A nanobody interface on a bacterial sterol carrier protein

The target, a bacterial sterol carrier protein or one domain of it, has the sequence: MGLFKDSDDVYDTLGVFFEELLAHPDLGTKMANLNMVMHVRYTEPLADLTLDTTLSPPVVRRGEEPERYDAWMEMKADIGNRFWLGDLNVAAAMARGQIKARGGVARLMRMIPVMKPAFGLYRARLEEMGRSDLLGAS

The starting binder, a 117-residue nanobody, has the sequence: QVQLVESGGGLVQAGGSLRLSCAASGITFSISTMAWYRQDPGKQRALVARIYVSGRTKYDDSVKGRFTISRDNAKNTVHLQMNSLKPEDTAVYYCNARDLYSLKEYWGQGTQVTVSS

Backbone model:
Amino acid sequence: MGLFKDSDDVYDTLGVFFEELLAHPDLGTKMANLNMVMHVRYTEPLADLTLDTTLSPPVVRRGEEPERYDAWMEMKADIGNRFWLGDLNVAAAMARGQIKARGGVARLMRMIPVMKPAFGLYRARLEEMGRSDLLGAS
Amino acid sequence: QVQLVESGGGLVQAGGSLRLSCAASGITFSISTMAWYRQDPGKQRALVARIYVSGRTKYDDSVKGRFTISRDNAKNTVHLQMNSLKPEDTAVYYCNARDLYSLKEYWGQGTQVTVSS
Repeated sequence: MGLFKDSDDVYDTLGVFFEELLAHPDLGTKMANLNMVMHVRYTEPLADLTLDTTLSPPVVRRGEEPERYDAWMEMKADIGNRFWLGDLNVAAAMARGQIKARGGVARLMRMIPVMKPAFGLYRARLEEMGRSDLLGAS
Repeated sequence: QVQLVESGGGLVQAGGSLRLSCAASGITFSISTMAWYRQDPGKQRALVARIYVSGRTKYDDSVKGRFTISRDNAKNTVHLQMNSLKPEDTAVYYCNARDLYSLKEYWGQGTQVTVSS
């Protein structure tokens, strides 16, 4: 059984984190420079998040966006948690089918090293929420 | 120097209303998560309401529908509108800020709310 209770739990955790990431003075600027519409579909539980960095300011949208996107990803919510804790080898996860991706994958992969400070931001989000279960999963 | 200054506490009869205010200085208010916590004698501080950078809010179940948190980024203030007050709402209420950039947490000195039956 996964660590996230339901879709709202993903939205309140990863969704809020993405909003904070996009609002962060340094990390948000790096995200805005992507100038991409990125969609992440989480499963188990199902939750859909879109990061639109083509807007100023960038926005996070909850729910499926049927319009165009520049990159699309799908993974279990627990895999998303491990990634943002810095505990996931992305290339290996893709090879094992834990992450499915389409579109601008190369651009996203190049951003991983510059987004390492975001792991601390995510950990701080989980600490503020008292989510020791999510912090301990990795 | 960061300062969070609460105001608006006091004594009120059950069923009444109070509006708490917190004026923040020394932080970048627009990228801070703001919250109100309460502390009962002998207990740890507990979340009452939070307002995120995005404007999204979260409430403790015991205050949903009665309390409303809001923020004014132009004035660097956060408010807690407390309606339909009950004696069990009696506590010291603290303003809390979490700076998204430094990740540091700051607290006000607290304001007493007392609800008489």

The site is largely helical and rich in acidic residues. Target helices supply Asp12, Val16, Glu19, Glu20, Ala23 and Asp26, along with Leu121, Ala124, Arg125, Glu128 and Met129. His24 and Pro25 lie in a loop, and Val60 and Arg62 in a strand. Numbering is sequential along each chain and follows no antibody scheme. All structures and binding outcomes here are computed predictions, with no measured affinity behind them. Each variant is made from the running best and compared with it.

R56Q mutates the binder's CDR2, where Arg56 forms a salt bridge with target Glu19 and packs against both Glu19 and the like-charged Arg62. The variant ranks far lower, and the starting design is kept. No reliable pose emerges. Glutamine is shorter and neutral, so it probably cannot replace the pairing of arginine's guanidinium group with Glu19.

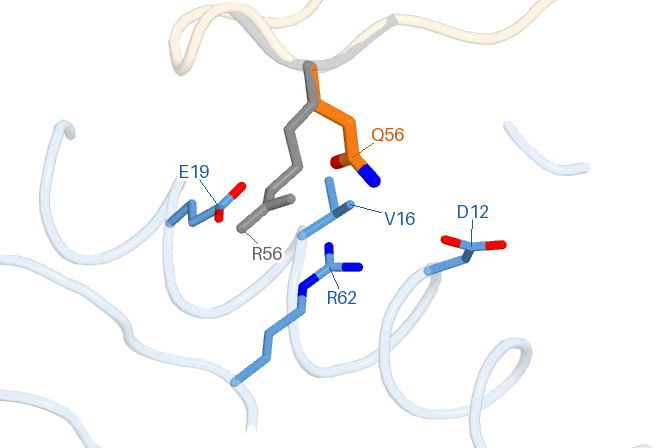
R56Q laid onto the earlier pose, with the old side chain in gray, the new one in orange, and target Asp12, Val16, Glu19 and Arg62 in blue. Each close-up shows one of several predicted models, with close polar atoms joined by dashes; only those that persist from model to model count as bonds in the text.

L103I alters a CDR3 leucine that rests against target Ala124. This variant ranks lower and is dropped. Isoleucine still touches Ala124, but binder Leu100 loses its packing on target Ala23 and His24. Branching closer to the backbone may shift the loop enough to disturb that neighbor.

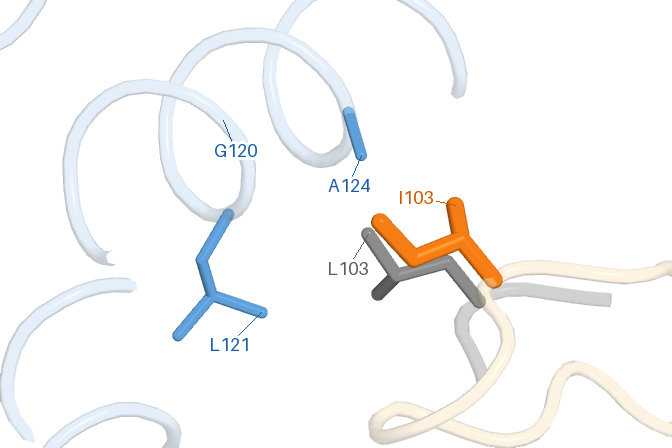
L103I beside target Gly120, Leu121 and Ala124.

L100S replaces the CDR3 leucine that packs among target Glu20, Ala23, His24 and Leu121. The result ranks far lower, with no dependable placement of the binder. Leucine appears to fit closely between these two stretches of the target, and a small polar serine would leave that space poorly filled.

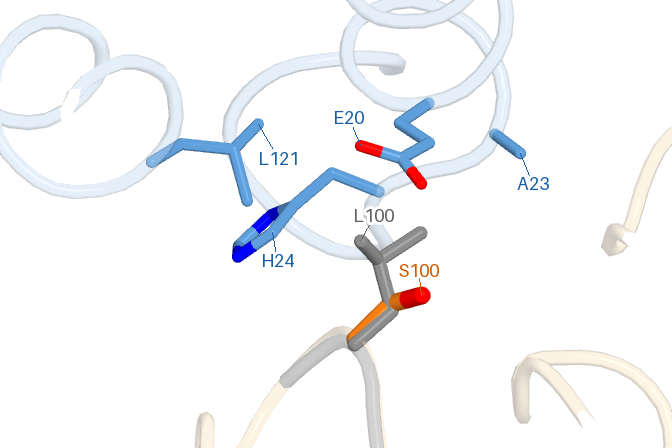
L100S superimposed on the earlier pose, with target Glu20, Ala23, His24 and Leu121.

R56K puts lysine in place of the binder arginine that pairs with target Glu19 and lies against Arg62. It ranks far lower, and its pose is uncertain. Positive charge alone therefore seems insufficient. Arginine's flat guanidinium can donate hydrogen bonds in several directions and stack against another arginine, which lysine's amine does less well.

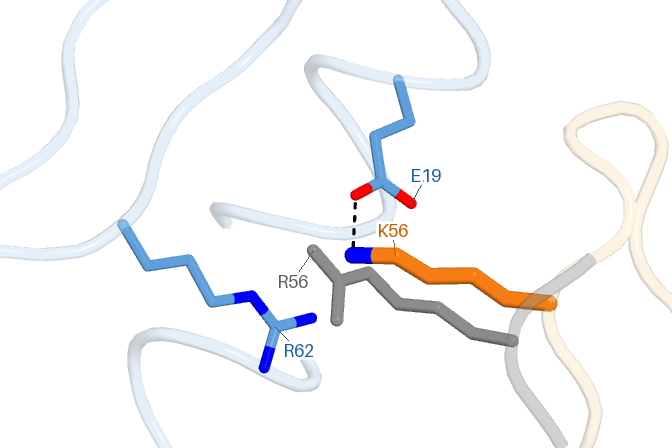
R56K with target Glu19 and Arg62.

R56W brings an aromatic side chain to the same contact with target Glu19 and Arg62. The ranking falls far below the running best, and the complex is not modelled with confidence. Tryptophan offers a flat surface but no charge, suggesting that packing alone cannot substitute for arginine either.

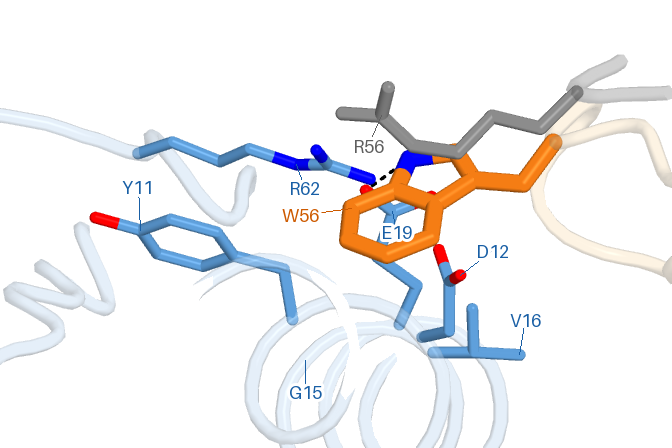
R56W among target Tyr11, Asp12, Gly15, Val16, Glu19 and Arg62.

Y52N changes the CDR2 tyrosine that lies against target Val16 and Arg125. This variant ranks far lower and yields no trustworthy pose. A broad ring can cover both a valine and the long side chain of an arginine, whereas asparagine is probably too small and polar to span them.

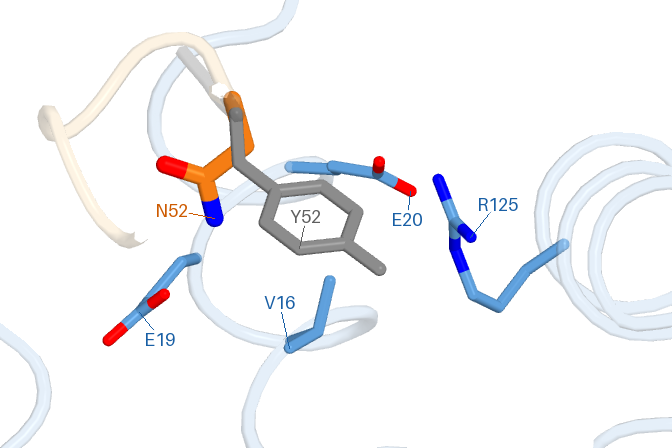
Y52N overlaid on the earlier pose, with target Val16, Glu19, Glu20 and Arg125.

S54A removes the hydroxyl from a CDR2 serine that packs on target Glu19 and hydrogen-bonds to it. The variant ranks higher and becomes the running best. Ala54 keeps the packing without the hydrogen bond. That bond may have done little to repay the cost of stripping water from the hydroxyl, especially with binder Arg56 already engaging Glu19.

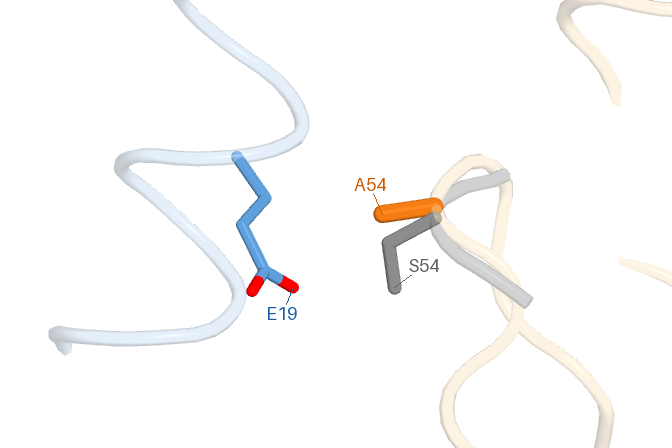
S54A next to target Glu19.

R56D, made with Ala54 in place, reverses the charge of the binder residue that contacts target Glu19 and Arg62. It ranks far lower, and no convincing pose is found. Aspartate could in principle pair with Arg62, but it is short and would probably repel Glu19. The interaction with the glutamate appears to matter more than relieving the proximity of two arginines.

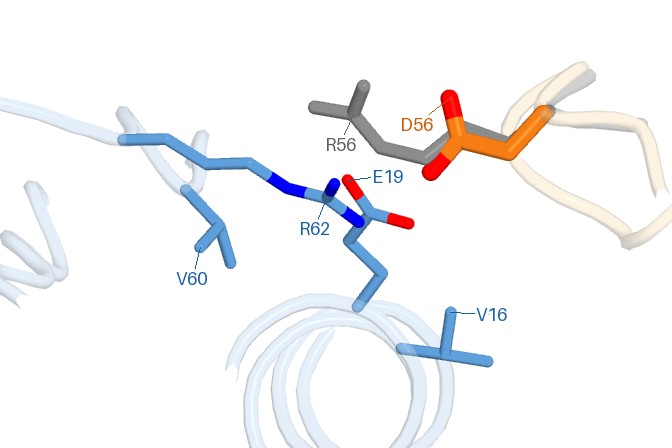
R56D laid onto the earlier pose, with target Val16, Glu19, Val60 and Arg62.

L100Y enlarges the CDR3 side chain that sits among target Glu20, Ala23, His24 and Leu121. This also ranks far lower, leaving the binder's position unresolved. The rigid ring may be too large for the space. Taken with the serine result, this suggests that the site selects for shape as well as nonpolar character.

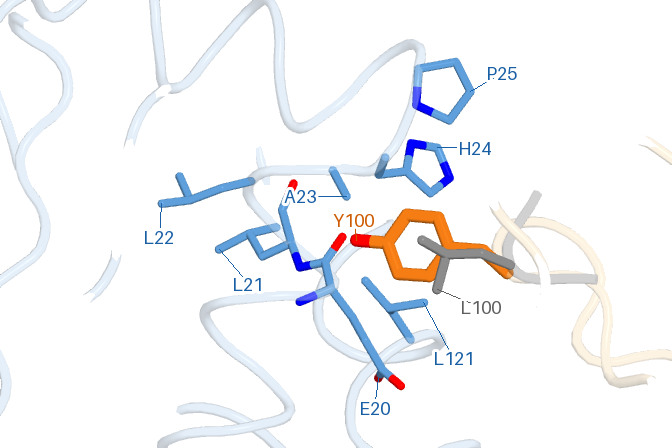
L100Y superimposed on the earlier pose, with target residues Glu20 through Pro25 and Leu121.

Y101F takes the hydroxyl from a CDR3 tyrosine that packs on target His24 and Pro25 and hydrogen-bonds to Asp26. The variant ranks far lower and has no reliable pose. Because the ring is retained, the lost bond to Asp26 is the likeliest cause. Comparison with Ser54 suggests that hydroxyls bonded to acidic residues can differ greatly in value.

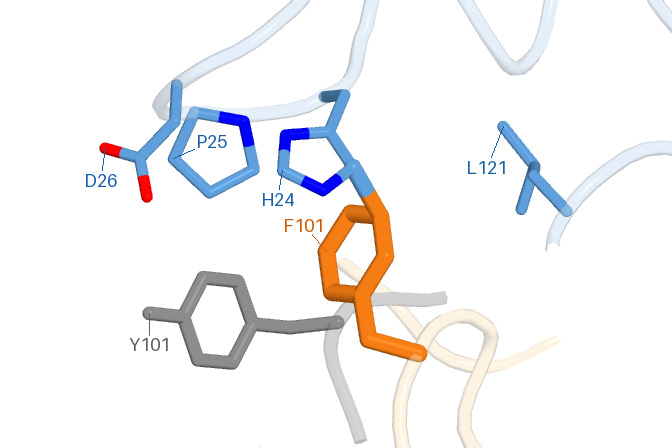
Y101F with target His24, Pro25, Asp26 and Leu121.

I31L swaps the CDR1 isoleucine that touches target Pro25 for its isomer. It ranks lower and is not carried forward. Leucine still packs on Pro25, so the contacts do not explain the difference.

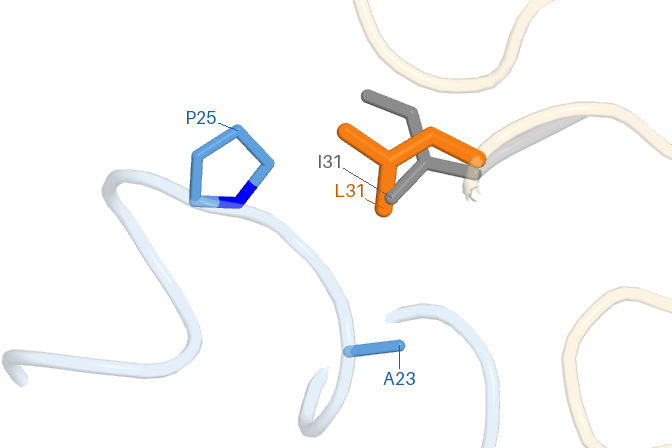
I31L near target Ala23 and Pro25.

L100G strips the side chain from the binder leucine lodged against target Glu20, Ala23, His24 and Leu121. The design ranks far lower, again without a settled pose. Glycine would leave the space empty and make CDR3 more flexible, consistent with a need for a nonpolar side chain of about leucine's size.

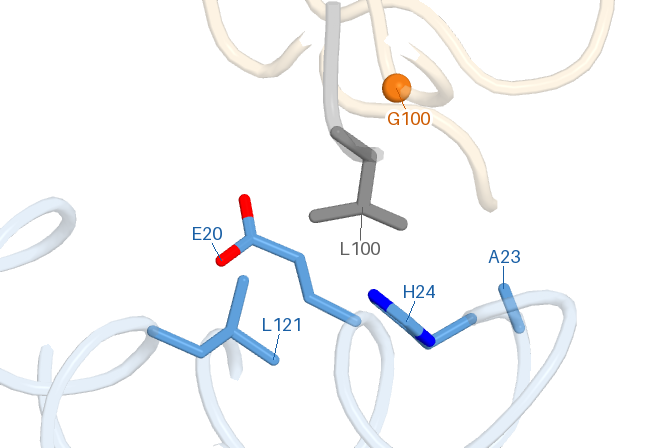
L100G overlaid on the earlier pose, with target Glu20, Ala23, His24 and Leu121.

E105K reverses the charge of a CDR3 glutamate that makes no persistent contact with the target. The variant ranks higher, and Lys105 joins Ala54 in the running best. The lysine makes no persistent contact either, and binder Leu100 loses its packing on target His24 and Leu121. Direct contacts thus do not account for the gain, although a more positive binder may suit this acidic surface at longer range.

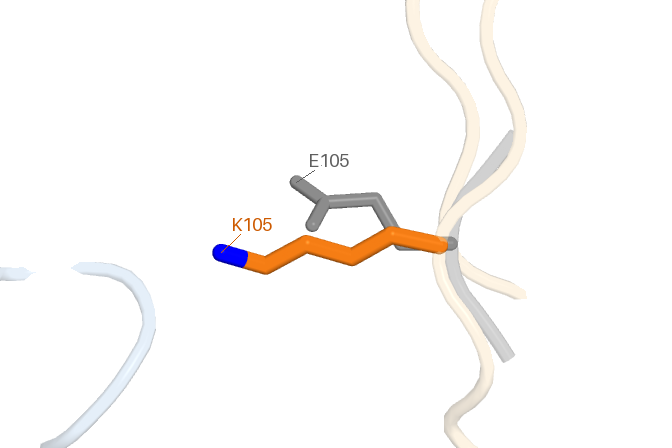
E105K, with no target residue close enough to be drawn.

R98W replaces a CDR3 arginine that, in the running best, packs on target Glu128 and hydrogen-bonds to the backbone of Ala124. This variant ranks higher and is carried forward. Trp98 packs across target Ala124, Arg125 and Glu128. Elsewhere, binder Thr33 gains hydrogen bonds to target Glu20 and Arg125, binder Leu100 regains its contact with His24, and binder Arg50 stops packing on Glu128. The broad indole probably covers this helix face better than arginine and helps seat the neighboring loops, even at the cost of a positive charge.

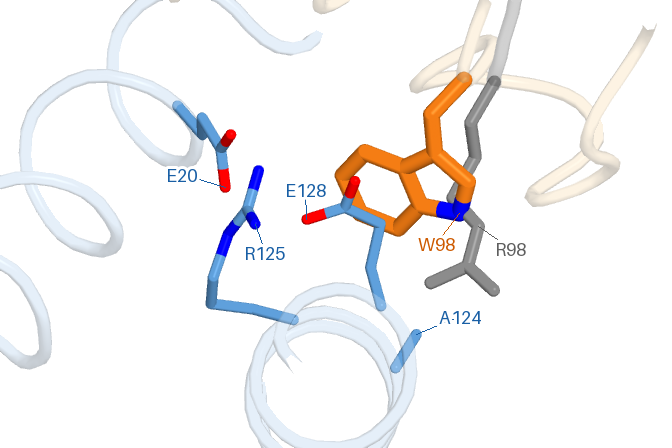
R98W with target Glu20, Ala124, Arg125 and Glu128.

K58R exchanges a CDR2 lysine that forms a salt bridge with target Asp12 in the running best. The ranking is essentially unchanged, so lysine stays. Arg58 preserves the salt bridge but comes close to the like-charged target Arg62. Either basic residue appears adequate here, in contrast to position 56.

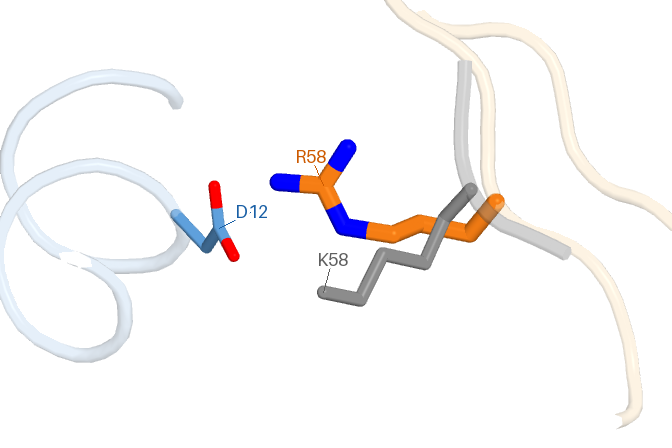
K58R beside target Asp12.

The best design overall carries S54A, E105K and R98W. It ranks far higher than the starting nanobody, and its interface is predicted with confidence. In its model, binder Lys105 does pack on target Glu128, and binder Leu100 touches Glu20, His24 and Leu121. Its sequence is: QVQLVESGGGLVQAGGSLRLSCAASGITFSISTMAWYRQDPGKQRALVARIYVAGRTKYDDSVKGRFTISRDNAKNTVHLQMNSLKPEDTAVYYCNAWDLYSLKKYWGQGTQVTVSS

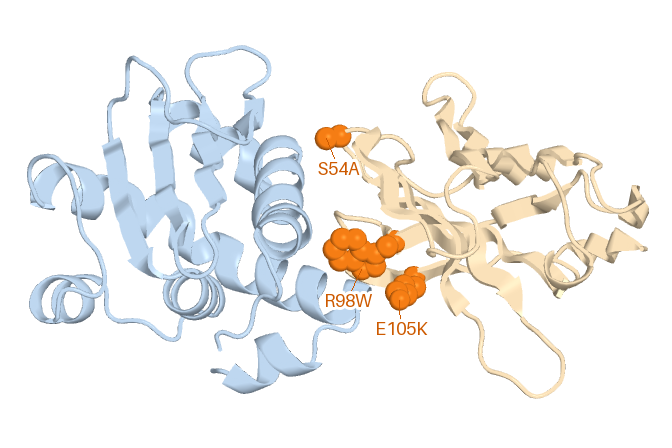
The whole final complex, with the target in pale blue, the binder in pale orange, and side chains that differ from the start as orange spheres.

For this target, the predictions favor an interface built on four binder positions: arginine at 56 to pair with target Glu19, tyrosine at 52 to cover Val16 and Arg125, leucine at 100 to fit among Glu20, His24 and Leu121, and tyrosine at 101 to pack on His24 and Pro25 while bonding to Asp26. Around these, they favor tryptophan at 98 against the helix bearing Ala124, Arg125 and Glu128, alanine over serine at 54, and lysine over glutamate at 105. Lysine and arginine serve about equally at 58, opposite target Asp12. Binder Thr33 and Arg50 add modelled polar contacts, though neither is tested by mutation.

The predictions argue most strongly against replacing Arg56, even with lysine, against much smaller or bulkier residues at 100, and against losing the ring at 52 or the hydroxyl at 101. They also disfavor exchanging leucine and isoleucine at 31 or 103. Positive charge appears useful on this acidic site, but the computed rankings depend just as clearly on side chains of the appropriate shape.